Engineer: The target is a Clavibacter response regulator, possibly just one domain: MTDSTYTAQLVGPDGTEETEVEFLNGEPVKSFTRATSLSEEEVVWELDSDEDGYVYRPAGIPGADYS

The starting binder is an antibody Fv: VH: EVQLVESGGGLVQPGGSLRLSCAASGFTSDIYWLHWVRQAPGKGLEWVAKIYVVYGPKYYADSVKGRFTISADTSKNTAYLQMNSLRAEDTAVYYCSRNDDDSSSYRLDYWGQGTLVTVSS VL: DIQMTQSPSSLSASVGDRVTITCRASQDIDSSFAWYQQKPGKAPKLLIYSKGKLQSGVPSRFSGSRSGTDFTLTISSLQPEDFATYYCQQEHYGFLLTFGQGTKVEIK

Structure prediction before any mutation:
């Protein structure tokens, strides 16, 4: 079996964490939700297409109103 | 052809409320950032708010926190800015703007024509 | 909050001149930046993004660069259609956006 996953780098304000993600139809996913080692709450992670590699940045907690 | 069209601007008294709409068409991705950016007459650009459509996280400039609420109705391809407790300094042309499918939240790739909000006694 | 201080606030130049506009961020927290052009009565238009990439359809006389907290937009040979106001912009902490106050470029 060839690799069906890639290593995503979750780059947040408190640092970087790596995680494995499954390709979607051979492509990295645009967004996914995942809790980090620093928080049990799930955060939306967005692919940064302007960066090389599989860099994801936090978009926030689903539905959160940061007012 | 992609298009963003703002509506809902007008004249309102201080302390009043107004709801702006941003209707989108021609886009293919369901997941994107939608922003509101305003420009007071003769002044520069000021970012107001953004929402990550579908997932729902929302962010606001300090000048509008607690008074403005951004939202989206994906079934209508429309985003909204609910503006409450309006002040004279909220007078501006309000633009909606959206990033391209392949970009992060900071890029304002597409812009509407703007809608004028005047807050005056 | 992060402040973006843009200079000069206005300038006059002749067709063919090299024009440089500088924007300084109060903190160095992000490597990505953007520049926008706005003509009177029109919405802004994205020119430069990321680490100095040109948006599609933007002439190659425009370039953007960064040195620390200093961001520069350069027009190598000013053309009559470049009369406009220019804004720098940065996203800080991945969440909030801040614009510079603008630079009005007038053709002499």
């Amino acid at each position: 079996m060839t690799d069906s996953t890639y290593t995503a780098q979750l780059v947040g304000p408190d640092g970087t964490e790596e995680t494995e993600v499954e390709f979607l139809n051979g492509e990295p996913v645009k967004s996914f939700t995942r809790a980090t080692s620093l928080s049990e709450e799930e955060v939306v992670w967005e692919l940064d297409s302007d960066e090389d590699g599989y860099v994801y940045r936090p978009a926030g907690i689903p539905g959160a109103d940061y007012s | 052809e992609v298009q963003l069209v703002e509506s809902g601007g007008g004249l309102v008294q201080p302390g009043g409320s107004l709801r702006l709409s941003c209707a989108a068409s021609g886009f293919t991705s369901d997941i994107y950032w939608l922003h509101w950016v305003r420009q007071a007459p003769g002044k520069g650009l000021e970012w107001v708010a953004k929402i990550y459509v579908v997932y729902g996280p929302k962010y606001y400039a300090d000048s509008v926190k607690g008074r403005f609420t951004i939202s989206a109705d994906t079934s209508k391809n429309t985003a909204y800015l609910q503006m409450n407790s309006l002040r004279a300094e909220d007078t501006a042309v309000y633009y909606c703007s959206r990033n391209d499918d392949d970009s992060s939240s900071y890029r304002l790739d597409y812009w509407g024509q703007g809608t004028l909000v005047t807050v005056s006694s | 909050d992060i402040q973006m201080t843009q200079s000069p606030s206005s300038l006059s130049a002749s067709v063919g001149d090299r024009v440089t506009i500088t924007c300084r961020a109060s903190q160095d927290i992000d490597s990505s930046f953007a520049w926008y052009q706005q003509k009177p009565g029109k919405a802004p238009k994205l020119l430069i993004y990321s680490k100095g990439k040109l948006q599609s359809g933007v002439p190659s006389r425009f370039s953007g660069s960064r040195s620390g907290t200093d961001f520069t937009l350069t027009i190598s040979s000013l053309q009559p259609e470049d009369f406009a106001t220019y804004y720098c912009q940065q996203e800080h902490y991945g969440f909030l956006l801040t614009f510079g106050q603008g630079t009005k470029v007038e053709i002499k």

Where do they meet?

Analyst: Every structure and outcome here is computed, not measured. H: and L: mark the binder's heavy and light chains, target residues have no prefix, and numbering is sequential along each chain. CDR-H2 covers S31, V44 and A59 and pairs with the backbone from G63 to Y66. CDR-H3 and CDR-L2 meet an acidic loop around D50.

Engineer: Trial 1 is H:Y to I at position 52 and H:S to E at position 103. Would you expect a looser hold?

Analyst: Yes, the predicted hold is far looser. H:Y52 hydrogen-bonds to S31 and lies against V44, E46 and A59. The variant has no reliable pose, but isoleucine cannot make that bond, and glutamate may repel nearby E46.

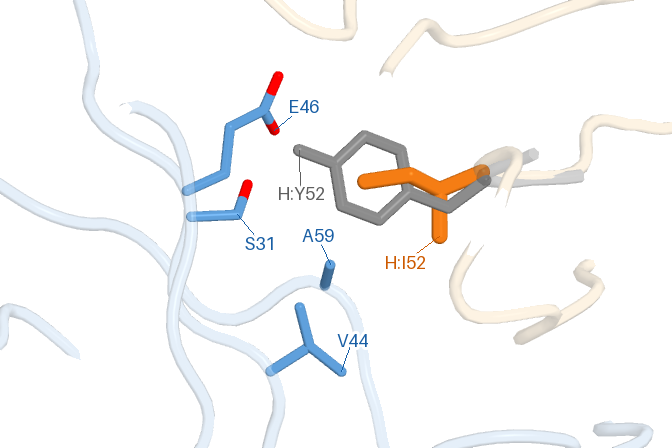
H:Y to I at position 52 is overlaid on the earlier pose, with the old side chain gray, the new orange, and target S31, V44, E46 and A59 blue. Here and below, any dashes link polar atoms that lie close in one sampled model; the text goes by what most predictions agree on, which may be fewer bonds.

Engineer: Is trial 2 beneficial, with H:Y to R at position 52 and H:R to N at position 107?

Analyst: No, it is predicted to be highly detrimental. Its placement is uncertain, though neutral asparagine cannot replace the salt bridge from H:R107 to D50.

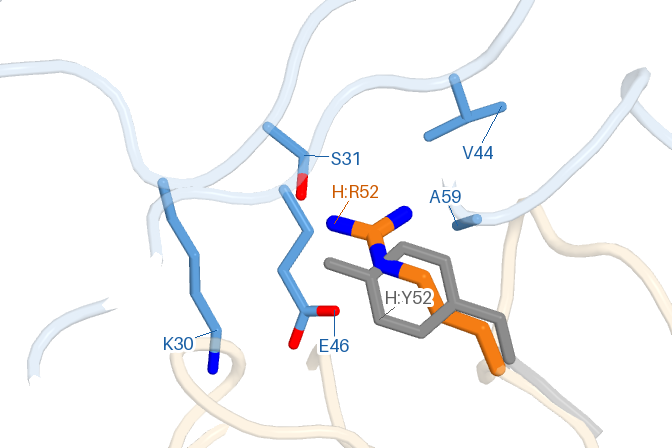
H:Y to R at position 52 is overlaid on the earlier pose near S31, V44 and E46.

Engineer: Trial 3 combines H:Y to R at position 52, H:Y to F at position 59 and H:Y to R at position 106. Does it retain, exceed or fall short of the running best's binding?

Analyst: It falls short in the prediction. Both arginines form salt bridges with E46, but H:R52 loses the A59 packing, H:F59 lacks the hydroxyl that bonds to A59's backbone, and H:R106 gives up D50. Charge pairing apparently does not compensate.

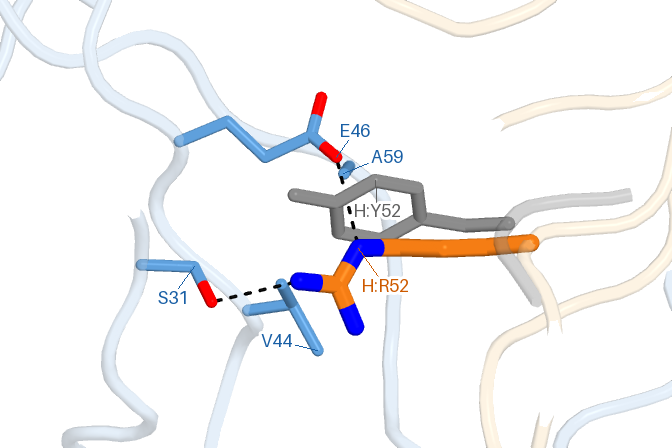
H:Y to R at position 52 appears with S31, V44, E46 and A59.

Engineer: Would trial 4 loosen the hold, with H:Y to L at position 52, H:Y to P at position 59 and H:S to E at position 105?

Analyst: Yes, greatly, as modelled. H:L52 keeps only V44, H:P59 merely grazes Y66, and H:E105 stays peripheral. Losing both tyrosines' hydrogen bonds and A59 packing is a likely cause.

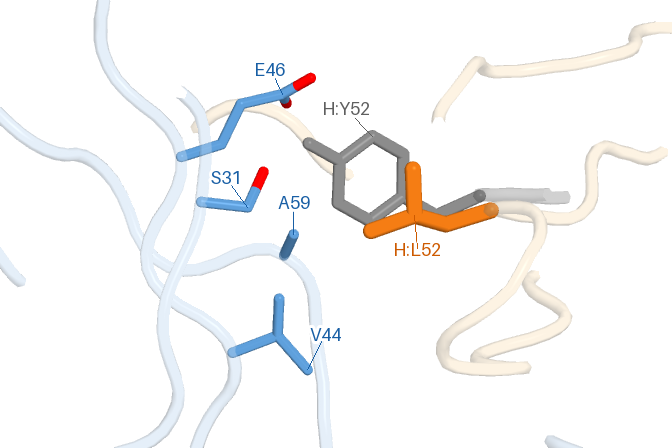
H:Y to L at position 52 appears with S31, V44, E46 and A59.

Engineer: Does trial 5 aid engagement, with H:R to W at position 107 and L:Y to W at position 49?

Analyst: No, predicted engagement suffers badly, and no dependable pose emerges. Both positions neighbor D50, where bulky neutral rings cannot supply arginine's salt bridge.

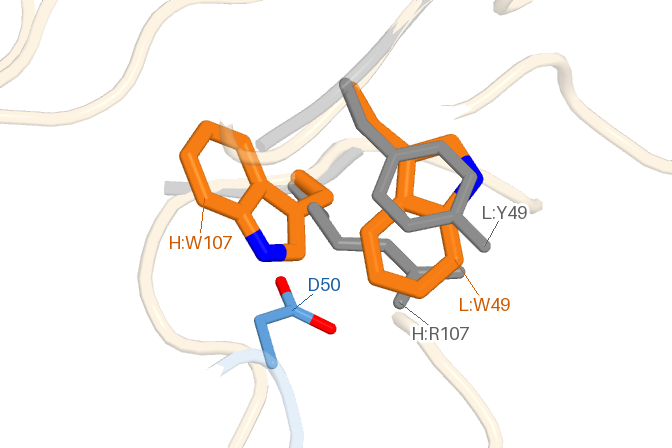
L:Y to W at position 49 and H:R to W at position 107 are overlaid on the earlier pose beside D50.

Engineer: Trial 6 is H:Y to G at position 55, H:G to R at position 56 and H:D to Y at position 101. How does it compare with the running best?

Analyst: Computed binding falls far short. The new contacts are uncertain, but glycine removes the ring that rests on S31, T33 and V44.

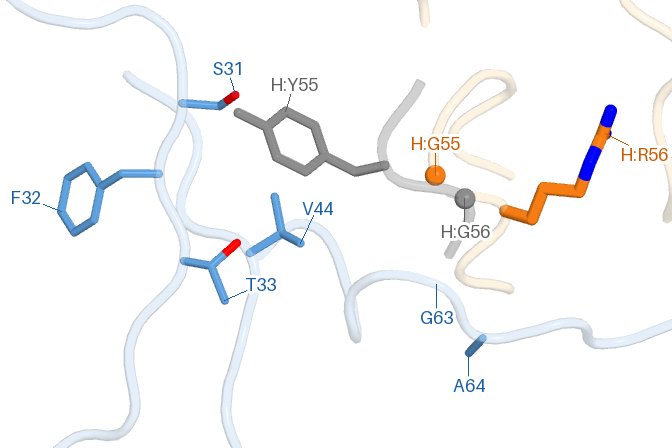
H:Y to G at position 55 and H:G to R at position 56 appear with S31, V44 and G63.

Engineer: Would you expect trial 7, H:Y to L at position 55 and H:G to V at position 56, to weaken the grip?

Analyst: Yes, the predicted grip weakens sharply. Both residues bond to G63's backbone, but H:L55 keeps V44 while losing S31 and T33. This patch may need a broad ring, or valine may strain a turn suited to glycine.

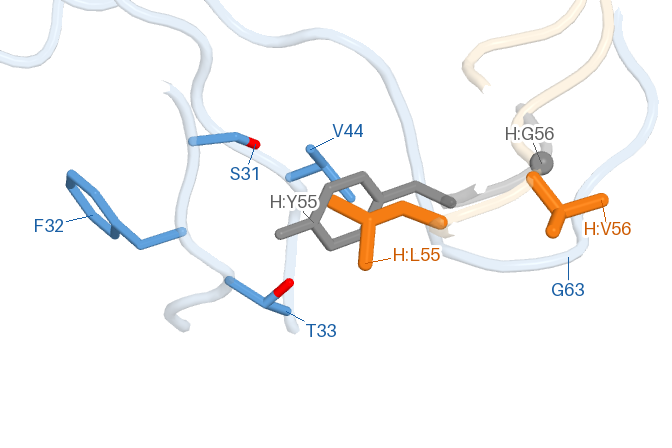
H:Y to L at position 55 and H:G to V at position 56 appear with T33, V44 and G63.

Engineer: Trial 8 brings H:K to V at position 58, H:Y to H at position 59 and L:Y to F at position 49. Is that beneficial?

Analyst: No, it is computed to be detrimental. H:V58 preserves its contacts and L:F49 settles against D50. H:H59 keeps the bond to A59 but stops packing there, which may be the cost.

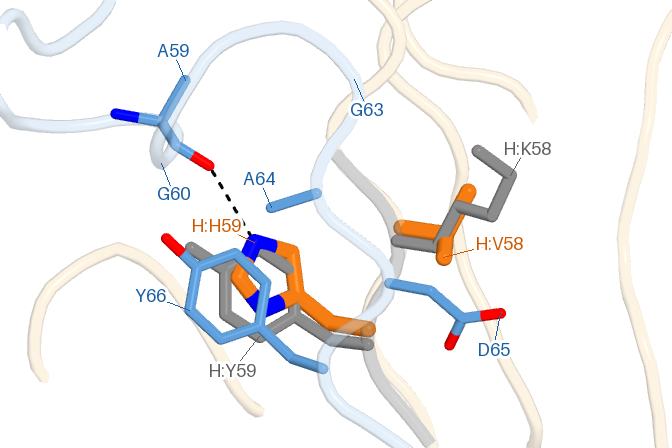
H:K to V at position 58 and H:Y to H at position 59 appear with A59, D65 and Y66.

Engineer: Where does trial 9 stand, with H:Y to F at position 55, L:S to Y at position 32 and L:S to R at position 50?

Analyst: It roughly retains predicted binding and is not carried forward. H:F55 keeps tyrosine's contacts, suggesting the hydroxyl is dispensable here. L:Y32 bonds to D48 and L:R50 forms salt bridges with D48 and E51, without evident benefit.

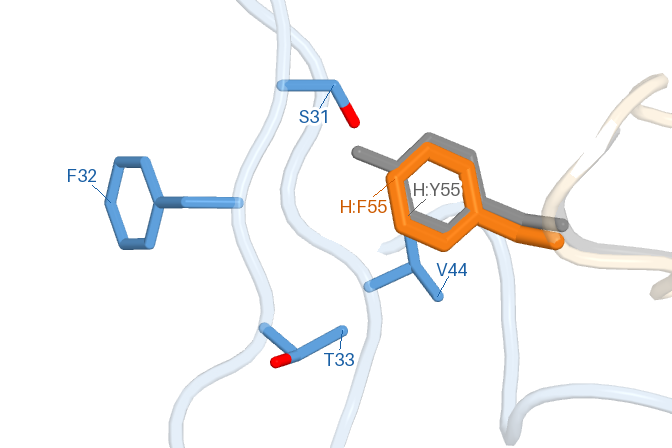
H:Y to F at position 55 appears with S31, T33 and V44.

Engineer: Would trial 10, H:I to E at position 31 and H:P to W at position 57, loosen the hold?

Analyst: Yes, the modelled hold is much looser. H:P57 sits on A59, G60 and P62, whereas tryptophan lies on S31 through T33 and V44 in a shifted pose. H:Y52 loses S31, V44 and E46, and H:E31 loses the backbone bond to K30. Tryptophan is probably too large.

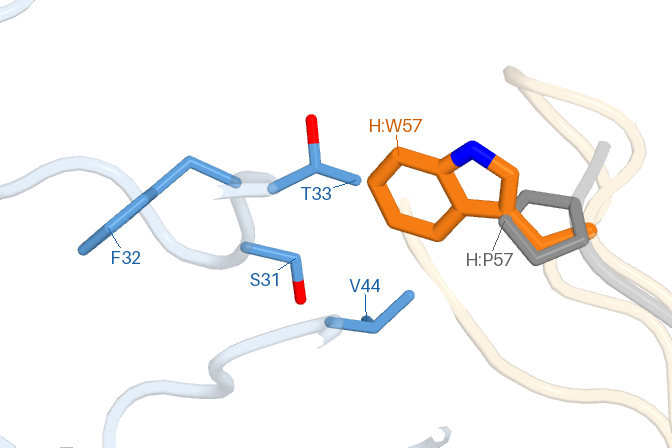
H:P to W at position 57 appears near S31, F32 and V44, with the old binder overlaid on the new pose.

Engineer: Does trial 11 help, with H:D to H at position 101 and H:Y to R at position 106?

Analyst: No, it is essentially inconsequential in the prediction. Hydrogen bonds to K30 and D50 disappear, and H:R106 lies against the similarly charged R57. The contacts do not explain this tolerance.

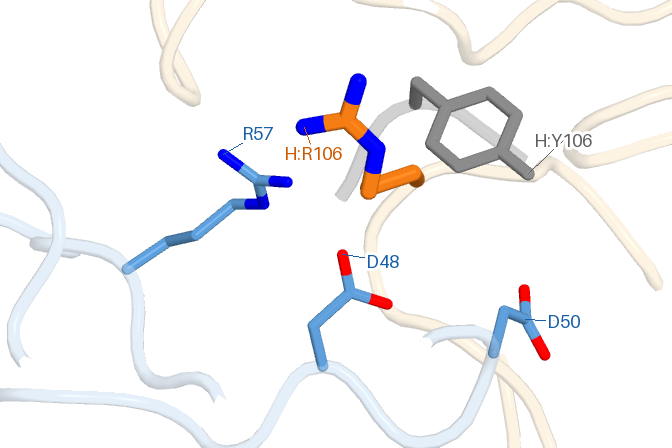
H:Y to R at position 106 appears with D48, D50 and R57.

Engineer: Trial 12 is H:P to K at position 57, H:S to T at position 105 and L:Y to G at position 49. Does it match, beat or trail the running best?

Analyst: Its predicted binding trails far behind, with no trustworthy pose. Lysine may put a charge on proline's largely nonpolar patch, while glycine could unsettle the light framework.

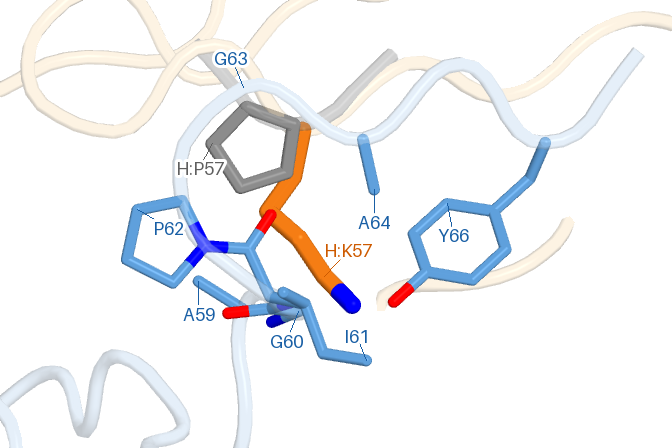
H:P to K at position 57 is overlaid on the earlier pose near A59, G60 and P62.

Engineer: Would trial 13, H:K to S at position 58 and L:S to R at position 31, weaken the hold?

Analyst: No, the expected hold is about unchanged. H:S58 loses D65 but keeps its backbone bonds to A64 and Y66, suggesting the main chain matters most there. L:R31 approaches positive R57, and L:K51 loses its bridge to E51.

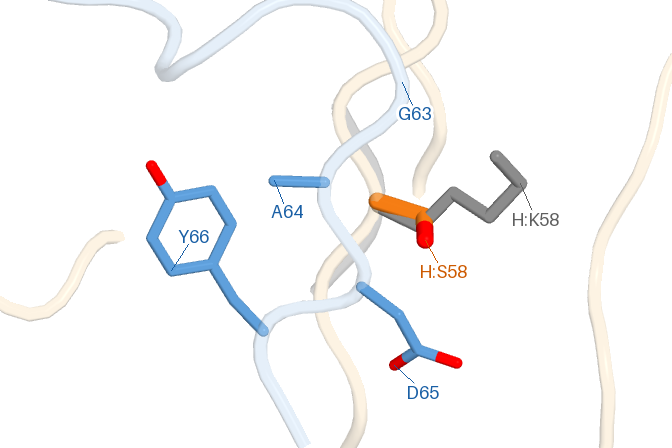
H:K to S at position 58 appears with A64, D65 and Y66.

Engineer: Can trial 14, H:P to I at position 57 and H:S to P at position 104, be regarded as beneficial?

Analyst: Yes, it is predicted to be beneficial, and replaces the starting design as the running best. H:I57 keeps proline's contacts and adds V44, I61 and Y66, plausibly filling a hydrophobic hollow. H:P104 rests on D50, which serine only brushes, and H:Y55 takes over the S31 bond from H:Y52. Neither edit can be credited alone.

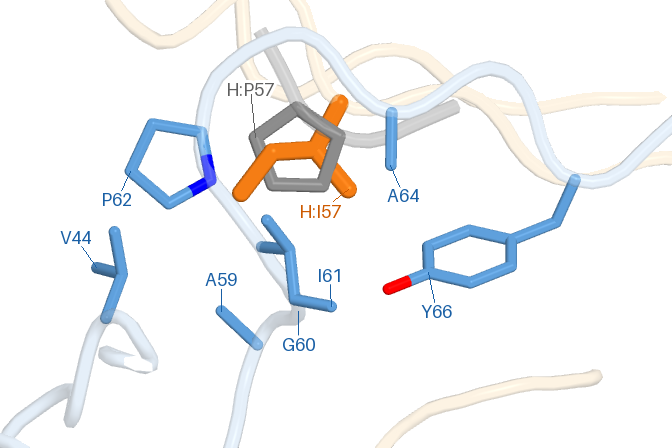
H:P to I at position 57 appears with V44, A59, I61 and Y66.

Engineer: Trial 15 adds H:I to T at position 31, L:D to R at position 30 and L:S to N at position 31. How does it compare?

Analyst: It exceeds the running best's computed binding, and all three edits carry forward. H:T31 adds a hydrogen bond to K30, L:R30 reaches V11, and L:N31 bonds to E51. L:E91 gains a salt bridge with R57 as L:K51 loses its own with E51. The gain may be shared.

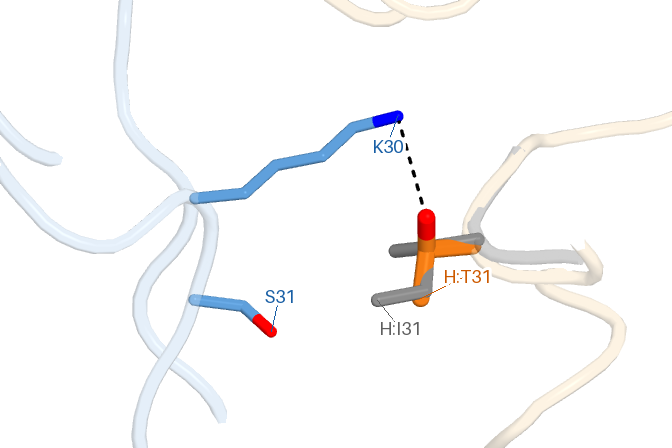
H:I to T at position 31 appears with K30 and S31.

Engineer: Would trial 16, L:Y to T at position 93 and L:L to K at position 96, loosen that hold?

Analyst: No, the predicted hold is similar, so the running best stays. L:T93 keeps P13 but loses G12, and L:K96, like the leucine, makes no lasting contact. This edge seems tolerant.

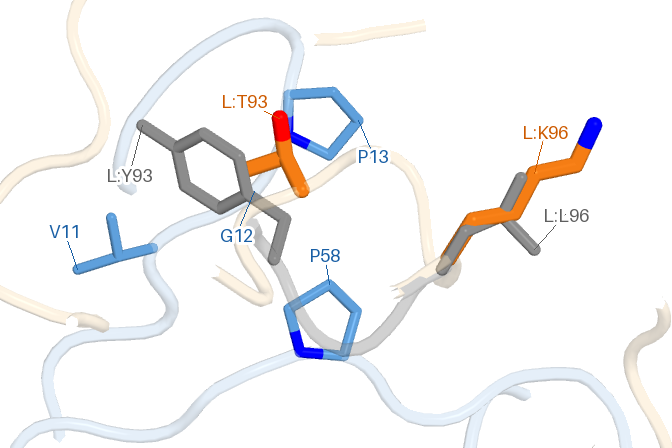
L:Y to T at position 93 and L:L to K at position 96 appear with G12 and P13.

Engineer: Is trial 17 beneficial, with H:Y to W at position 55, L:R to I at position 30 and L:Y to M at position 93?

Analyst: No, it is modelled as strongly detrimental. H:W55 adds F32 and T33, but L:I30 loses V11 and L:M93 loses G12 and P13. H:T31 and L:N31 also drop hydrogen bonds to K30 and E51. These scattered losses may outweigh the larger ring's reach.

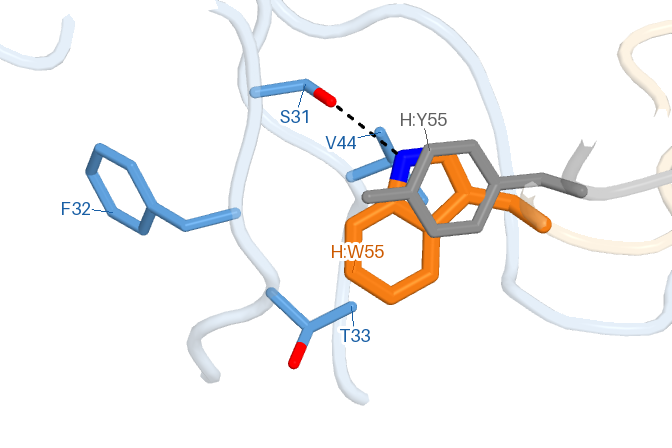
H:Y to W at position 55 appears with S31, F32, T33 and V44.

Engineer: Which design is best overall?

Analyst: By prediction, that of trial 15, which also carries trial 14's edits: VH: EVQLVESGGGLVQPGGSLRLSCAASGFTSDTYWLHWVRQAPGKGLEWVAKIYVVYGIKYYADSVKGRFTISADTSKNTAYLQMNSLRAEDTAVYYCSRNDDDSPSYRLDYWGQGTLVTVSS VL: DIQMTQSPSSLSASVGDRVTITCRASQDIRNSFAWYQQKPGKAPKLLIYSKGKLQSGVPSRFSGSRSGTDFTLTISSLQPEDFATYYCQQEHYGFLLTFGQGTKVEIK

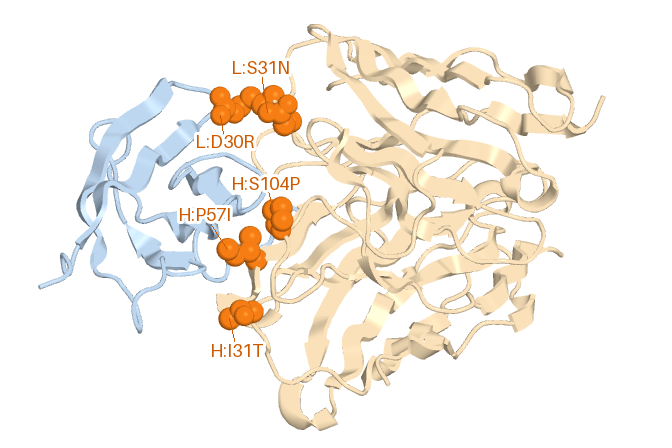
The final complex shows the target pale blue, the binder pale orange, and side chains changed from the start as orange spheres.

Engineer: What does this target want from a binder?

Analyst: The edits come in groups, so single-position preferences are inferences. The predictions favor a CDR-H2 core around V44 and A59: tyrosines at H:52 and H:59, tyrosine or phenylalanine at H:55, a medium hydrophobic residue such as isoleucine at H:57, and backbone pairing at H:58.

Around it, they favor H:W33 bonding to E46, positive H:R107 and compact H:P104 beside D50, small polar residues at H:31 and L:31, and L:R30 reaching V11. They argue against removing the core rings, replacing H:G56, placing a charge or a very large ring at H:57, or trading snug packing for extra salt bridges.